The target is the mRNA interferase MazF3 from Actinomycetes.

Target sequence: MRPIHAAHLDKTRLVLILTREIVRPHLNRVTVAPISSTIRGLSTEVPVGTANGLDHDSVISCDNIVTMPVAALGRHLGYLLPAQEEDLSAAIRAAFDLD

Starting nanobody, numbered sequentially along the chain: QVKLEESGGGLVQAGGSLRLSCAASGSTSSIRIMGWFRQAPGKEREFVADITWSTGSTYYADSVKGRFTIYRDNYKNTVYLQMNSLKPEDTAVYYCNADLKYSDDDYWGQGTQVTVSS

Modelled complex:
Amino acid sequence: MRPIHAAHLDKTRLVLILTREIVRPHLNRVTVAPISSTIRGLSTEVPVGTANGLDHDSVISCDNIVTMPVAALGRHLGYLLPAQEEDLSAAIRAAFDLD
Amino acid sequence: QVKLEESGGGLVQAGGSLRLSCAASGSTSSIRIMGWFRQAPGKEREFVADITWSTGSTYYADSVKGRFTIYRDNYKNTVYLQMNSLKPEDTAVYYCNADLKYSDDDYWGQGTQVTVSS
């Protein structure tokens, strides 16, 4: 399951790890999708909440995918659930105009 | 609105200790995570430690693990940073930060100076 972490850049943010877990130990940077409390209802958003280890309803924003230093990755908060993987795939395809 | 007031900074010799306090006031029921960042002259602000409001789970930057302890008092809406075995490299302005459940914006204190002399 894809982990959700805090990320400590210029401020504390929540992120979903997109980089495959098998390659992460070999990298010093990681690609993530930010999690926002502002829910816009876009096809590029994936709903997440308390089932994922969060304290309120939020969205993964695939329009704001970014690569960040592994050193800025903070505490583990939870996971994207297996049932949400298809929604994530659809949101990423929408964000990048993929078929 | 959340207001944050830091206290407890000062001058201390290397190897010494300080305890920083951050008292939160205002709409404090929305606080998710409180913690500390620091900024030394000519450097970018860097993470030090934080604590989740609901569970008390703590997290530390590698540079302070084993020396600093963060803890909270929910009745006083206050977070403390116990800083032990201080080094000159710990000299910075320490800022309290609050992350909120229902906003992507953070709240910051004014900062408190910590100076560690060799």
């Amino acid at each position: 399951m894809r982990p959700i972490h805090a990320a400590h850049l210029d401020k504390t943010r929540l992120v979903l790890i997109l980089t495959r877990e098998i390659v992460r130990p070999h990298l010093n940077r990681v690609t993530v999708a930010p999690i926002s409390s502002t829910i816009r209802g876009l096809s590029t958003e994936v709903p997440v909440g308390t089932a994922n280890g969060l304290d309120h309803d939020s969205v993964i924003s695939c329009d704001n995918i970014v690569t960040m230093p592994v050193a800025a990755l903070g505490r583990h908060l939870g996971y994207l659930l297996p049932a949400q993987e298809e929604d994530l795939s659809a949101a990423i395809r929408a964000a990048f105009d993929l078929d | 609105q959340v207001k944050l007031e830091e206290s407890g900074g000062g001058l201390v010799q290397a190897g010494g200790s300080l305890r920083l306090s951050c008292a939160a006031s205002g709409s404090t029921s929305s606080i998710r995570i409180m913690g500390w960042f620091r900024q030394a002259p000519g450097k970018e602000r860097e993470f030090v430690a934080d604590i989740t409001w609901s569970t008390g789970s703590t997290y530390y930057a590698d540079s302070v693990k084993g020396r600093f302890t963060i803890y909270r008092d929910n009745y006083k809406n206050t977070v403390y940073l116990q800083m032990n075995s201080l080094k000159p490299e710990d000299t910075a302005v320490y800022y309290c930060n609050a992350d909120l459940k229902y906003s992507d914006d953070d709240y910051w204190g004014q900062g408190t100076q910590v100076t560690v002399s060799s």

Every structure and every change in binding described here comes from computation, and none has been measured.

## Trial 1: I33R+I51L+D104S

Does I33R+I51L+D104S help predicted binding, hinder it, or neither? It hinders it.

In the starting design, our first template, I33 and I51 only graze the target. D104, in CDR3, is much busier, hydrogen bonding to the target's K11, S36, S37 and T38. The variant has no reliable pose. A short, neutral serine may be unable to sustain that network, but the three replacements can't be judged separately.

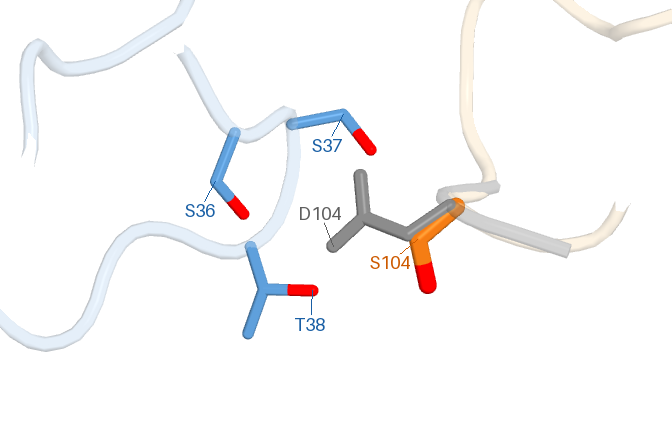
D104S near the target's S36, S37 and T38, overlaid on the template's pose, with the old side chain gray, the new one orange and target residues blue. These views use one predicted model apiece and draw its polar contacts as dashes; the description keeps to bonds found in a majority of the models.

## Trial 2: Y59W+D99M+S103T

Is predicted binding preserved in Y59W+D99M+S103T? Preserved and improved, so this becomes the template.

In CDR2, W59 gives up tyrosine's hydrogen bond to the target's L73 backbone but lays a broader ring against the same H8, G74 and R75. In CDR3, D99 hardly reached the target's T12, whereas the longer, nonpolar M99 packs against T12, R13 and L14. T103 adds a backbone hydrogen bond to the target's S37. Fuller packing is a plausible explanation, though the credit belongs to the set.

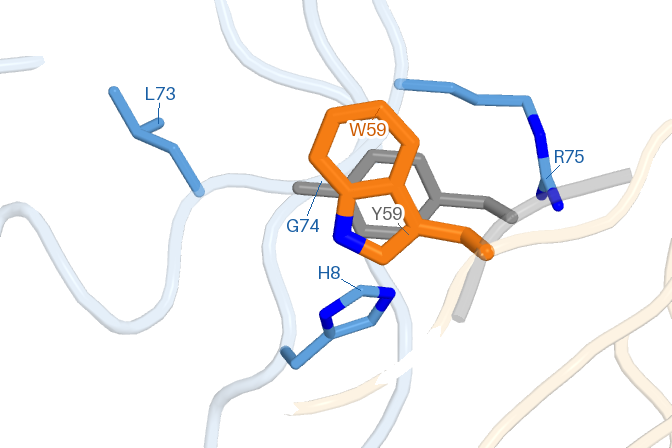
Y59W with the target's H8, L73, G74 and R75.

## Trial 3: S30R+K101R

Would S30R+K101R make the binder better? Probably, yes. Predicted binding improves, and both replacements join the template.

Position 30, in CDR1, has no lasting target contact as either residue, and position 101 only brushes the target's D55 before and after. Elsewhere, Y102 gains packing on the target's D55 and D104 on its S37, while a few contacts disappear, including the hydrogen bond from D50 to the target's H8. These shifts don't clearly explain the gain.

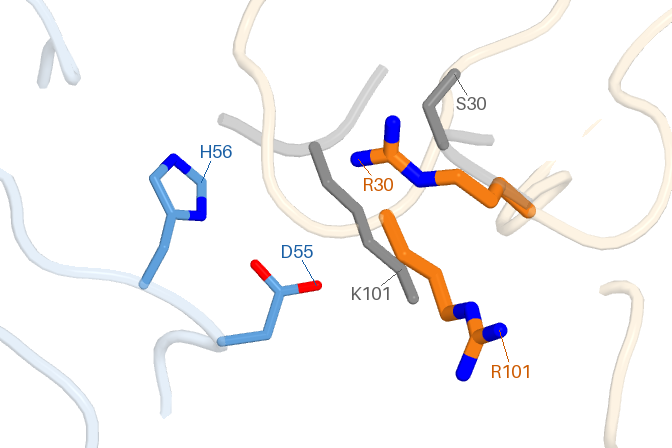
K101R and S30R with the target's D55 and H56.

## Trial 4: D50H

What is the verdict on D50H? A large hindrance to predicted binding.

The binder's D50, in CDR2, forms a salt bridge with the target's R75. Histidine is bulkier and mostly neutral, a poor substitute for a carboxylate facing an arginine. No dependable pose emerges, which suggests that the interface leans heavily on this charge pair.

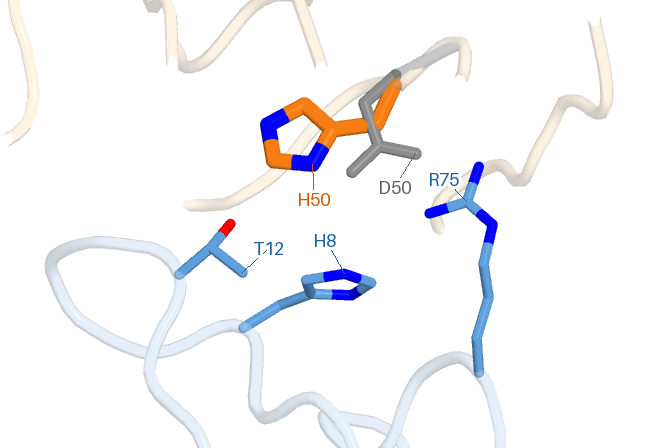
D50H overlaid on the template's pose, with the target's H8, T12 and R75.

## Trial 5: R101P+D104E

Does binding hold up in R101P+D104E? No, it is predicted to fall sharply.

R101 makes little contact, but proline would constrain the CDR3 backbone. Glutamate keeps the charge of D104 while pushing it one carbon farther out, which could upset the hydrogen bonds to the target's S36 and S37. Either might do the damage, and the variant's pose is too uncertain to tell.

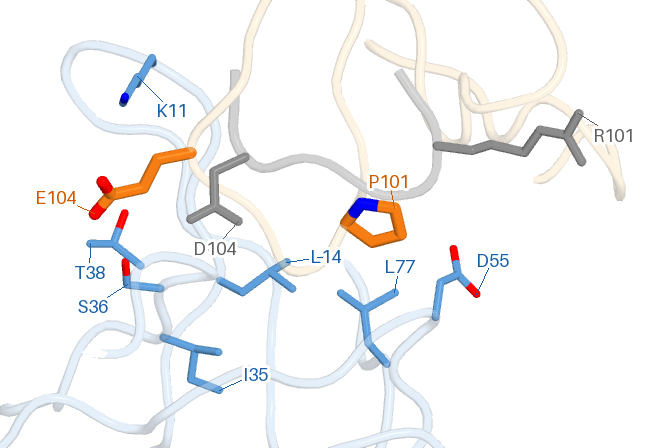
D104E and R101P with the target's K11, L14, I35, S36, T38, D55 and L77.

## Trial 6: R32G+T52E+Y102E

Would R32G+T52E+Y102E improve the binder? Probably not; its predicted binding is far worse.

E52 turns threonine's packing on the target's R75 into a salt bridge. However, glycine erases the salt bridge between R32, in CDR1, and the target's D55. E102 also loses tyrosine's packing and backbone hydrogen bond there, and merely skims the target's S37 and H56. Removing a positive charge and adding a negative one near an aspartate probably costs more than the new bridge returns.

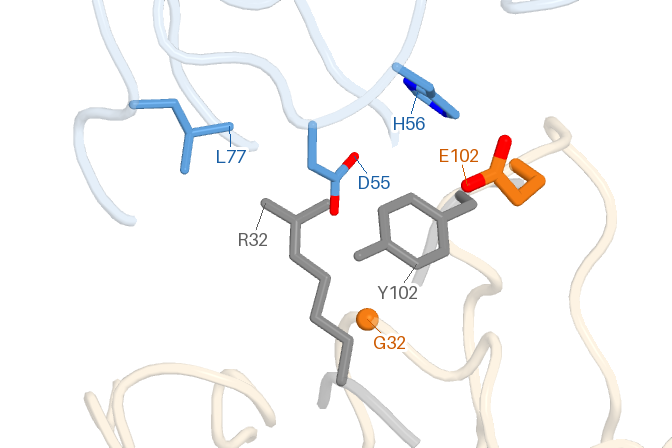
Y102E and R32G with the target's D55, H56 and L77.

## Trial 7: D50W

Is D50W a help, a hindrance, or neither? A severe hindrance, by the prediction.

Tryptophan removes the salt bridge to the target's R75 and puts a large ring where a small acid sat. As with histidine, no trustworthy pose results. Both residues add bulk and remove charge, so either effect could be responsible.

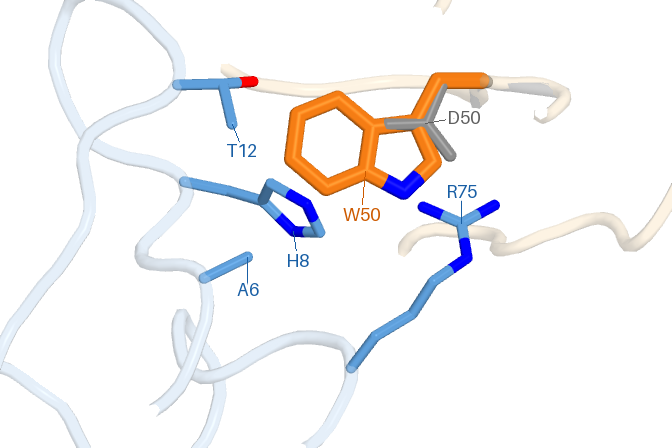
D50W overlaid on the template's pose, with the target's A6, H8, T12 and R75.

## Trial 8: D104E

Is binding preserved with D104E alone? No, the predicted loss is large.

E104 keeps the backbone hydrogen bond to the target's K11, and still bonds to and packs against S36. What goes is every contact aspartate made with the target's S37. Since the charge is unchanged, reach seems to be the issue: this loop appears to suit the shorter acid. Trial 5 therefore needs no proline to explain it.

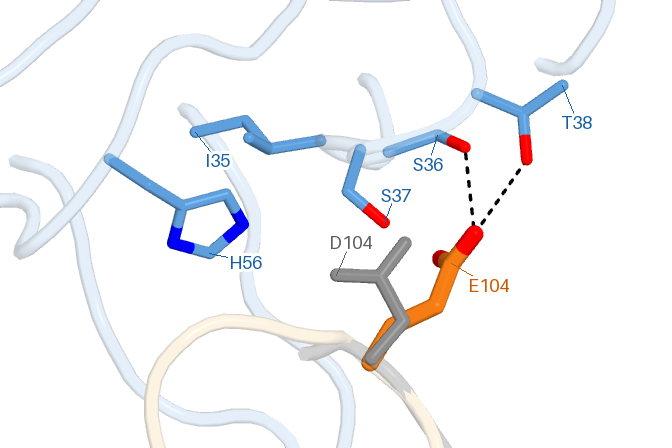
D104E with the target's I35, S36, S37, T38 and H56.

## Trial 9: W59Y+M99S

Would W59Y+M99S make a better binder? Probably not; it is predicted to bind much less well.

Y59 still rests on the target's G74 and R75 but no longer on H8, and the small S99 loses methionine's packing on the target's T12. The framework loosens too, as F37 and W108 leave the target's K11 and R45 loses its hydrogen bond to the D10 backbone. This fits the idea that the larger side chains help seat the binder, without separating their roles.

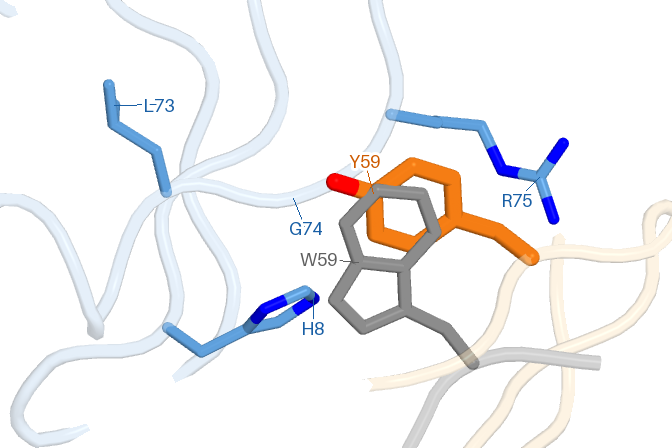
W59Y with the target's H8, L73, G74 and R75.

## Trial 10: Y102H+D104Q+D106W

Where does Y102H+D104Q+D106W leave predicted binding? Far below the template's.

Histidine shrinks the ring that lies on the target's D55, and tryptophan removes an acid next to the target's K11. Glutamine at 104 has the extra length of glutamate and no charge to strengthen its hydrogen bonds. That makes it a reasonable suspect, but without a credible pose the blame can't be assigned.

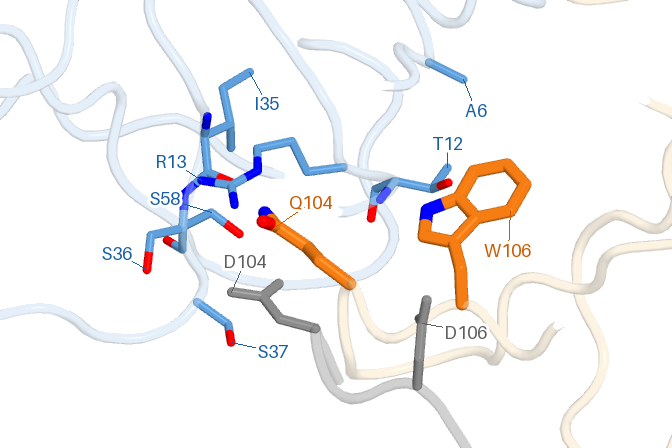
D104Q and D106W with the target's A6, T12, R13, I35, S36, S37 and S58.

## Trial 11: S57K

Does the S57K variant preserve binding? No, predicted binding is reduced.

The backbone of S57, in CDR2, hydrogen bonds to the target's R75, while K57 only grazes that residue. T52 trades packing on R75 for a hydrogen bond, and D104 loses a hydrogen bond to the target's S37. Lysine may be unwelcome beside a positive arginine, or it may simply shift the loop.

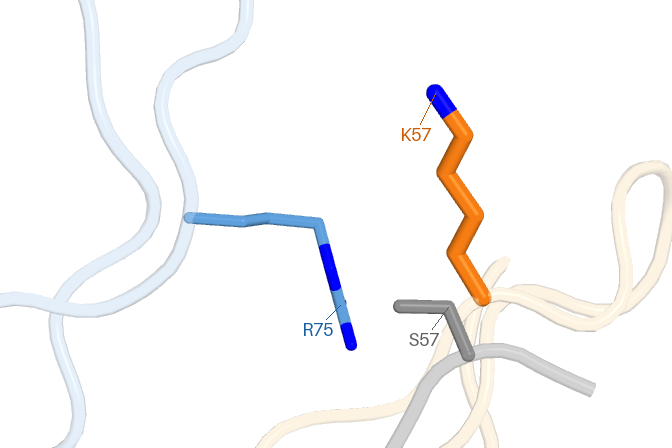
S57K with the target's R75.

## Trial 12: T55D

Would T55D make the binder better? Probably, yes. It raises predicted binding and is carried into the template.

The binder's position 55, in CDR2, has no persistent target contact as threonine or aspartate, so the contacts don't explain the result. More negative charge on the loop facing the target's R75 might help at a distance, but that is conjecture.

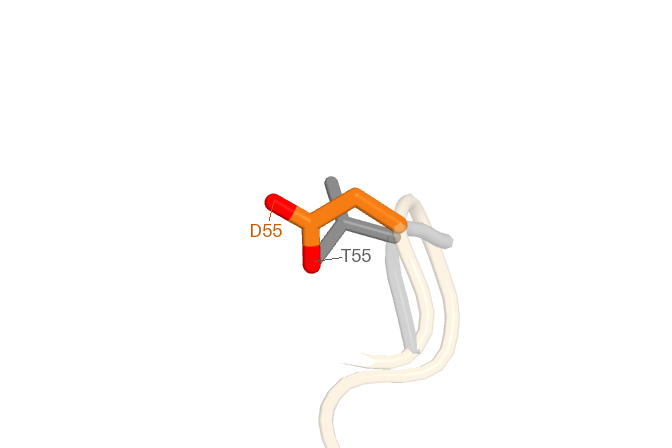
T55D, with no target residue close enough to be drawn.

## Trial 13: I51L+Y102I

Does I51L+Y102I help or hinder? It greatly hinders predicted binding.

Position 51 stays at the fringe of the target's R75. I102 packs against the target's L14, a sensible nonpolar match, but abandons tyrosine's packing and backbone hydrogen bond at the target's D55. That exchange is the more visible cause, although leucine could also be reshaping CDR2.

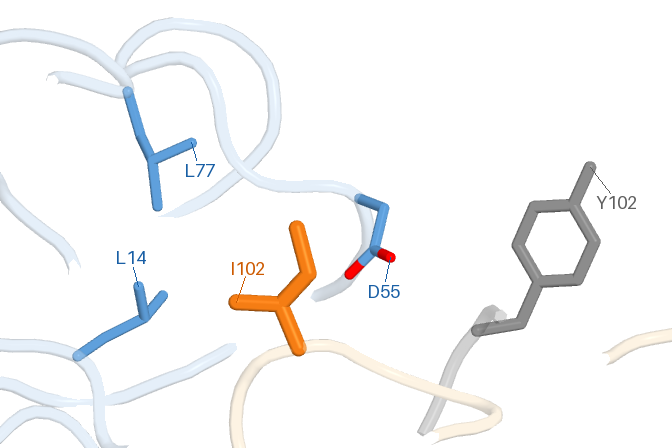
Y102I with the target's L14, D55 and L77, the template overlaid on the new pose.

## Trial 14: W59N

Is binding preserved in W59N? No, it is predicted to drop steeply.

Of the target's H8, G74 and R75, the small, polar asparagine packs only on R75. The pose shifts: the framework's F37 and R45 leave the target's D10–K11 loop, and E44 finds the target's R29 and P69. With just one replacement made, this is good evidence that a broad ring at 59 helps hold the binder in position.

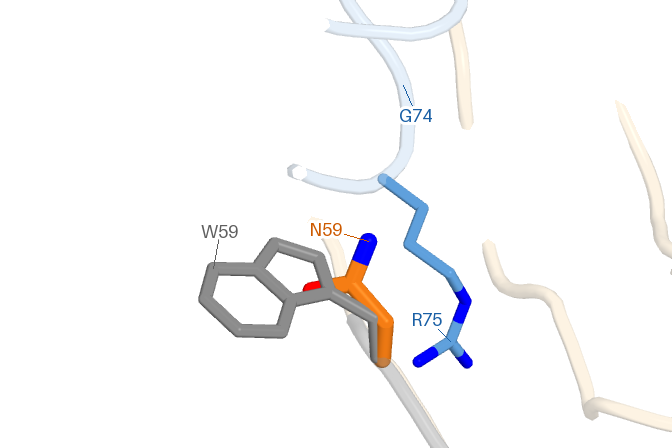
W59N with the target's G74 and R75, the template overlaid on the new pose.

## Trial 15: T52Q+S57A+T103N

Would T52Q+S57A+T103N improve matters? Probably not; the prediction is much worse.

Q52 packs on the target's R75 as threonine did, but A57 loses the backbone hydrogen bond to it. Where T103 lightly touched the target's D55 and H56, N103 packs on L14 and hydrogen bonds to the backbone of L14 and I35. Meanwhile, D104 loses a hydrogen bond to the target's H56, and D106 a salt bridge with its K11. The new bonds may pull CDR3 away from more valuable ones.

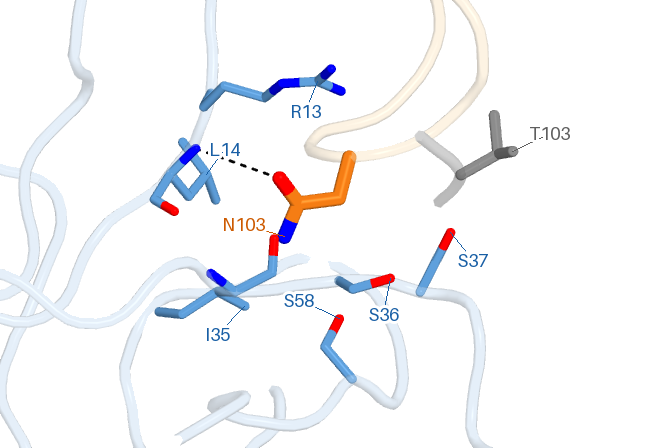
T103N with the target's R13, L14, I35, S36, S37 and S58, the template overlaid on the new pose.

## Trial 16: S57G+Y102W

What is the verdict on S57G+Y102W? A hindrance to predicted binding, so the template stands.

W102 keeps tyrosine's contacts with the target's D55 and adds packing on L14, R75 and L77. Yet G57 loses the backbone hydrogen bond to R75, as lysine and alanine did, and D104 loses contacts with the target's S37 and H56. The extra packing may not repay those losses, though tryptophan is never tried alone.

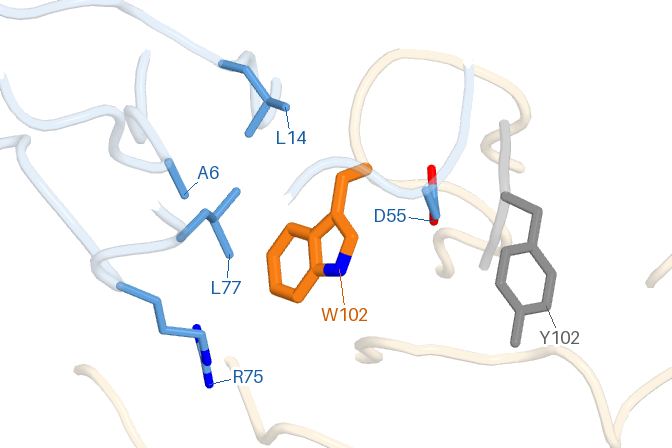
Y102W with the target's A6, L14, D55, R75 and L77, the template overlaid on the new pose.

## What MazF3 wants from a binder

The best design is the template from trial 12, carrying S30R+T55D+Y59W+D99M+K101R+S103T. It is predicted to bind far better than the start, with a confidently modelled interface.

Final sequence: QVKLEESGGGLVQAGGSLRLSCAASGSTSRIRIMGWFRQAPGKEREFVADITWSDGSTWYADSVKGRFTIYRDNYKNTVYLQMNSLKPEDTAVYYCNAMLRYTDDDYWGQGTQVTVSS

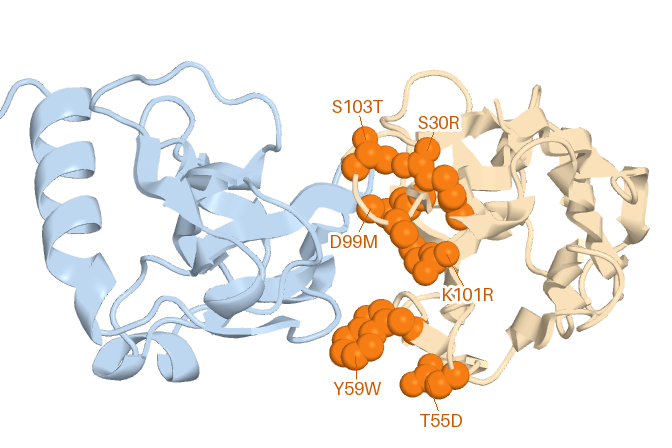
The final complex, with the target pale blue, the binder pale orange and side chains that differ from the start as orange spheres.

Single replacements give the firmest lessons. The predictions favor a small acid at binder position 50 to pair with the target's R75, and serine at 57, whose backbone bonds to the same arginine. They favor tryptophan at 59 to cover the target's H8, G74 and R75, and aspartate at 104 to fit its S36–S37 stretch. Aspartate at binder position 55 also helps, for reasons the contacts don't reveal.

Evidence from combined replacements points to keeping R32 and Y102 against the target's D55, and the nonpolar M99 against its T12. In the final model, the binder's F37, R45, D106 and W108 hold the target's D10–K11 loop, while F47 rests on its H8.

The predictions argue against bulky, uncharged residues at 50, lysine at 57, a small polar residue at 59 and even one extra carbon at 104. They also discourage buying new contacts at the expense of those around the target's R75, D55 and S37.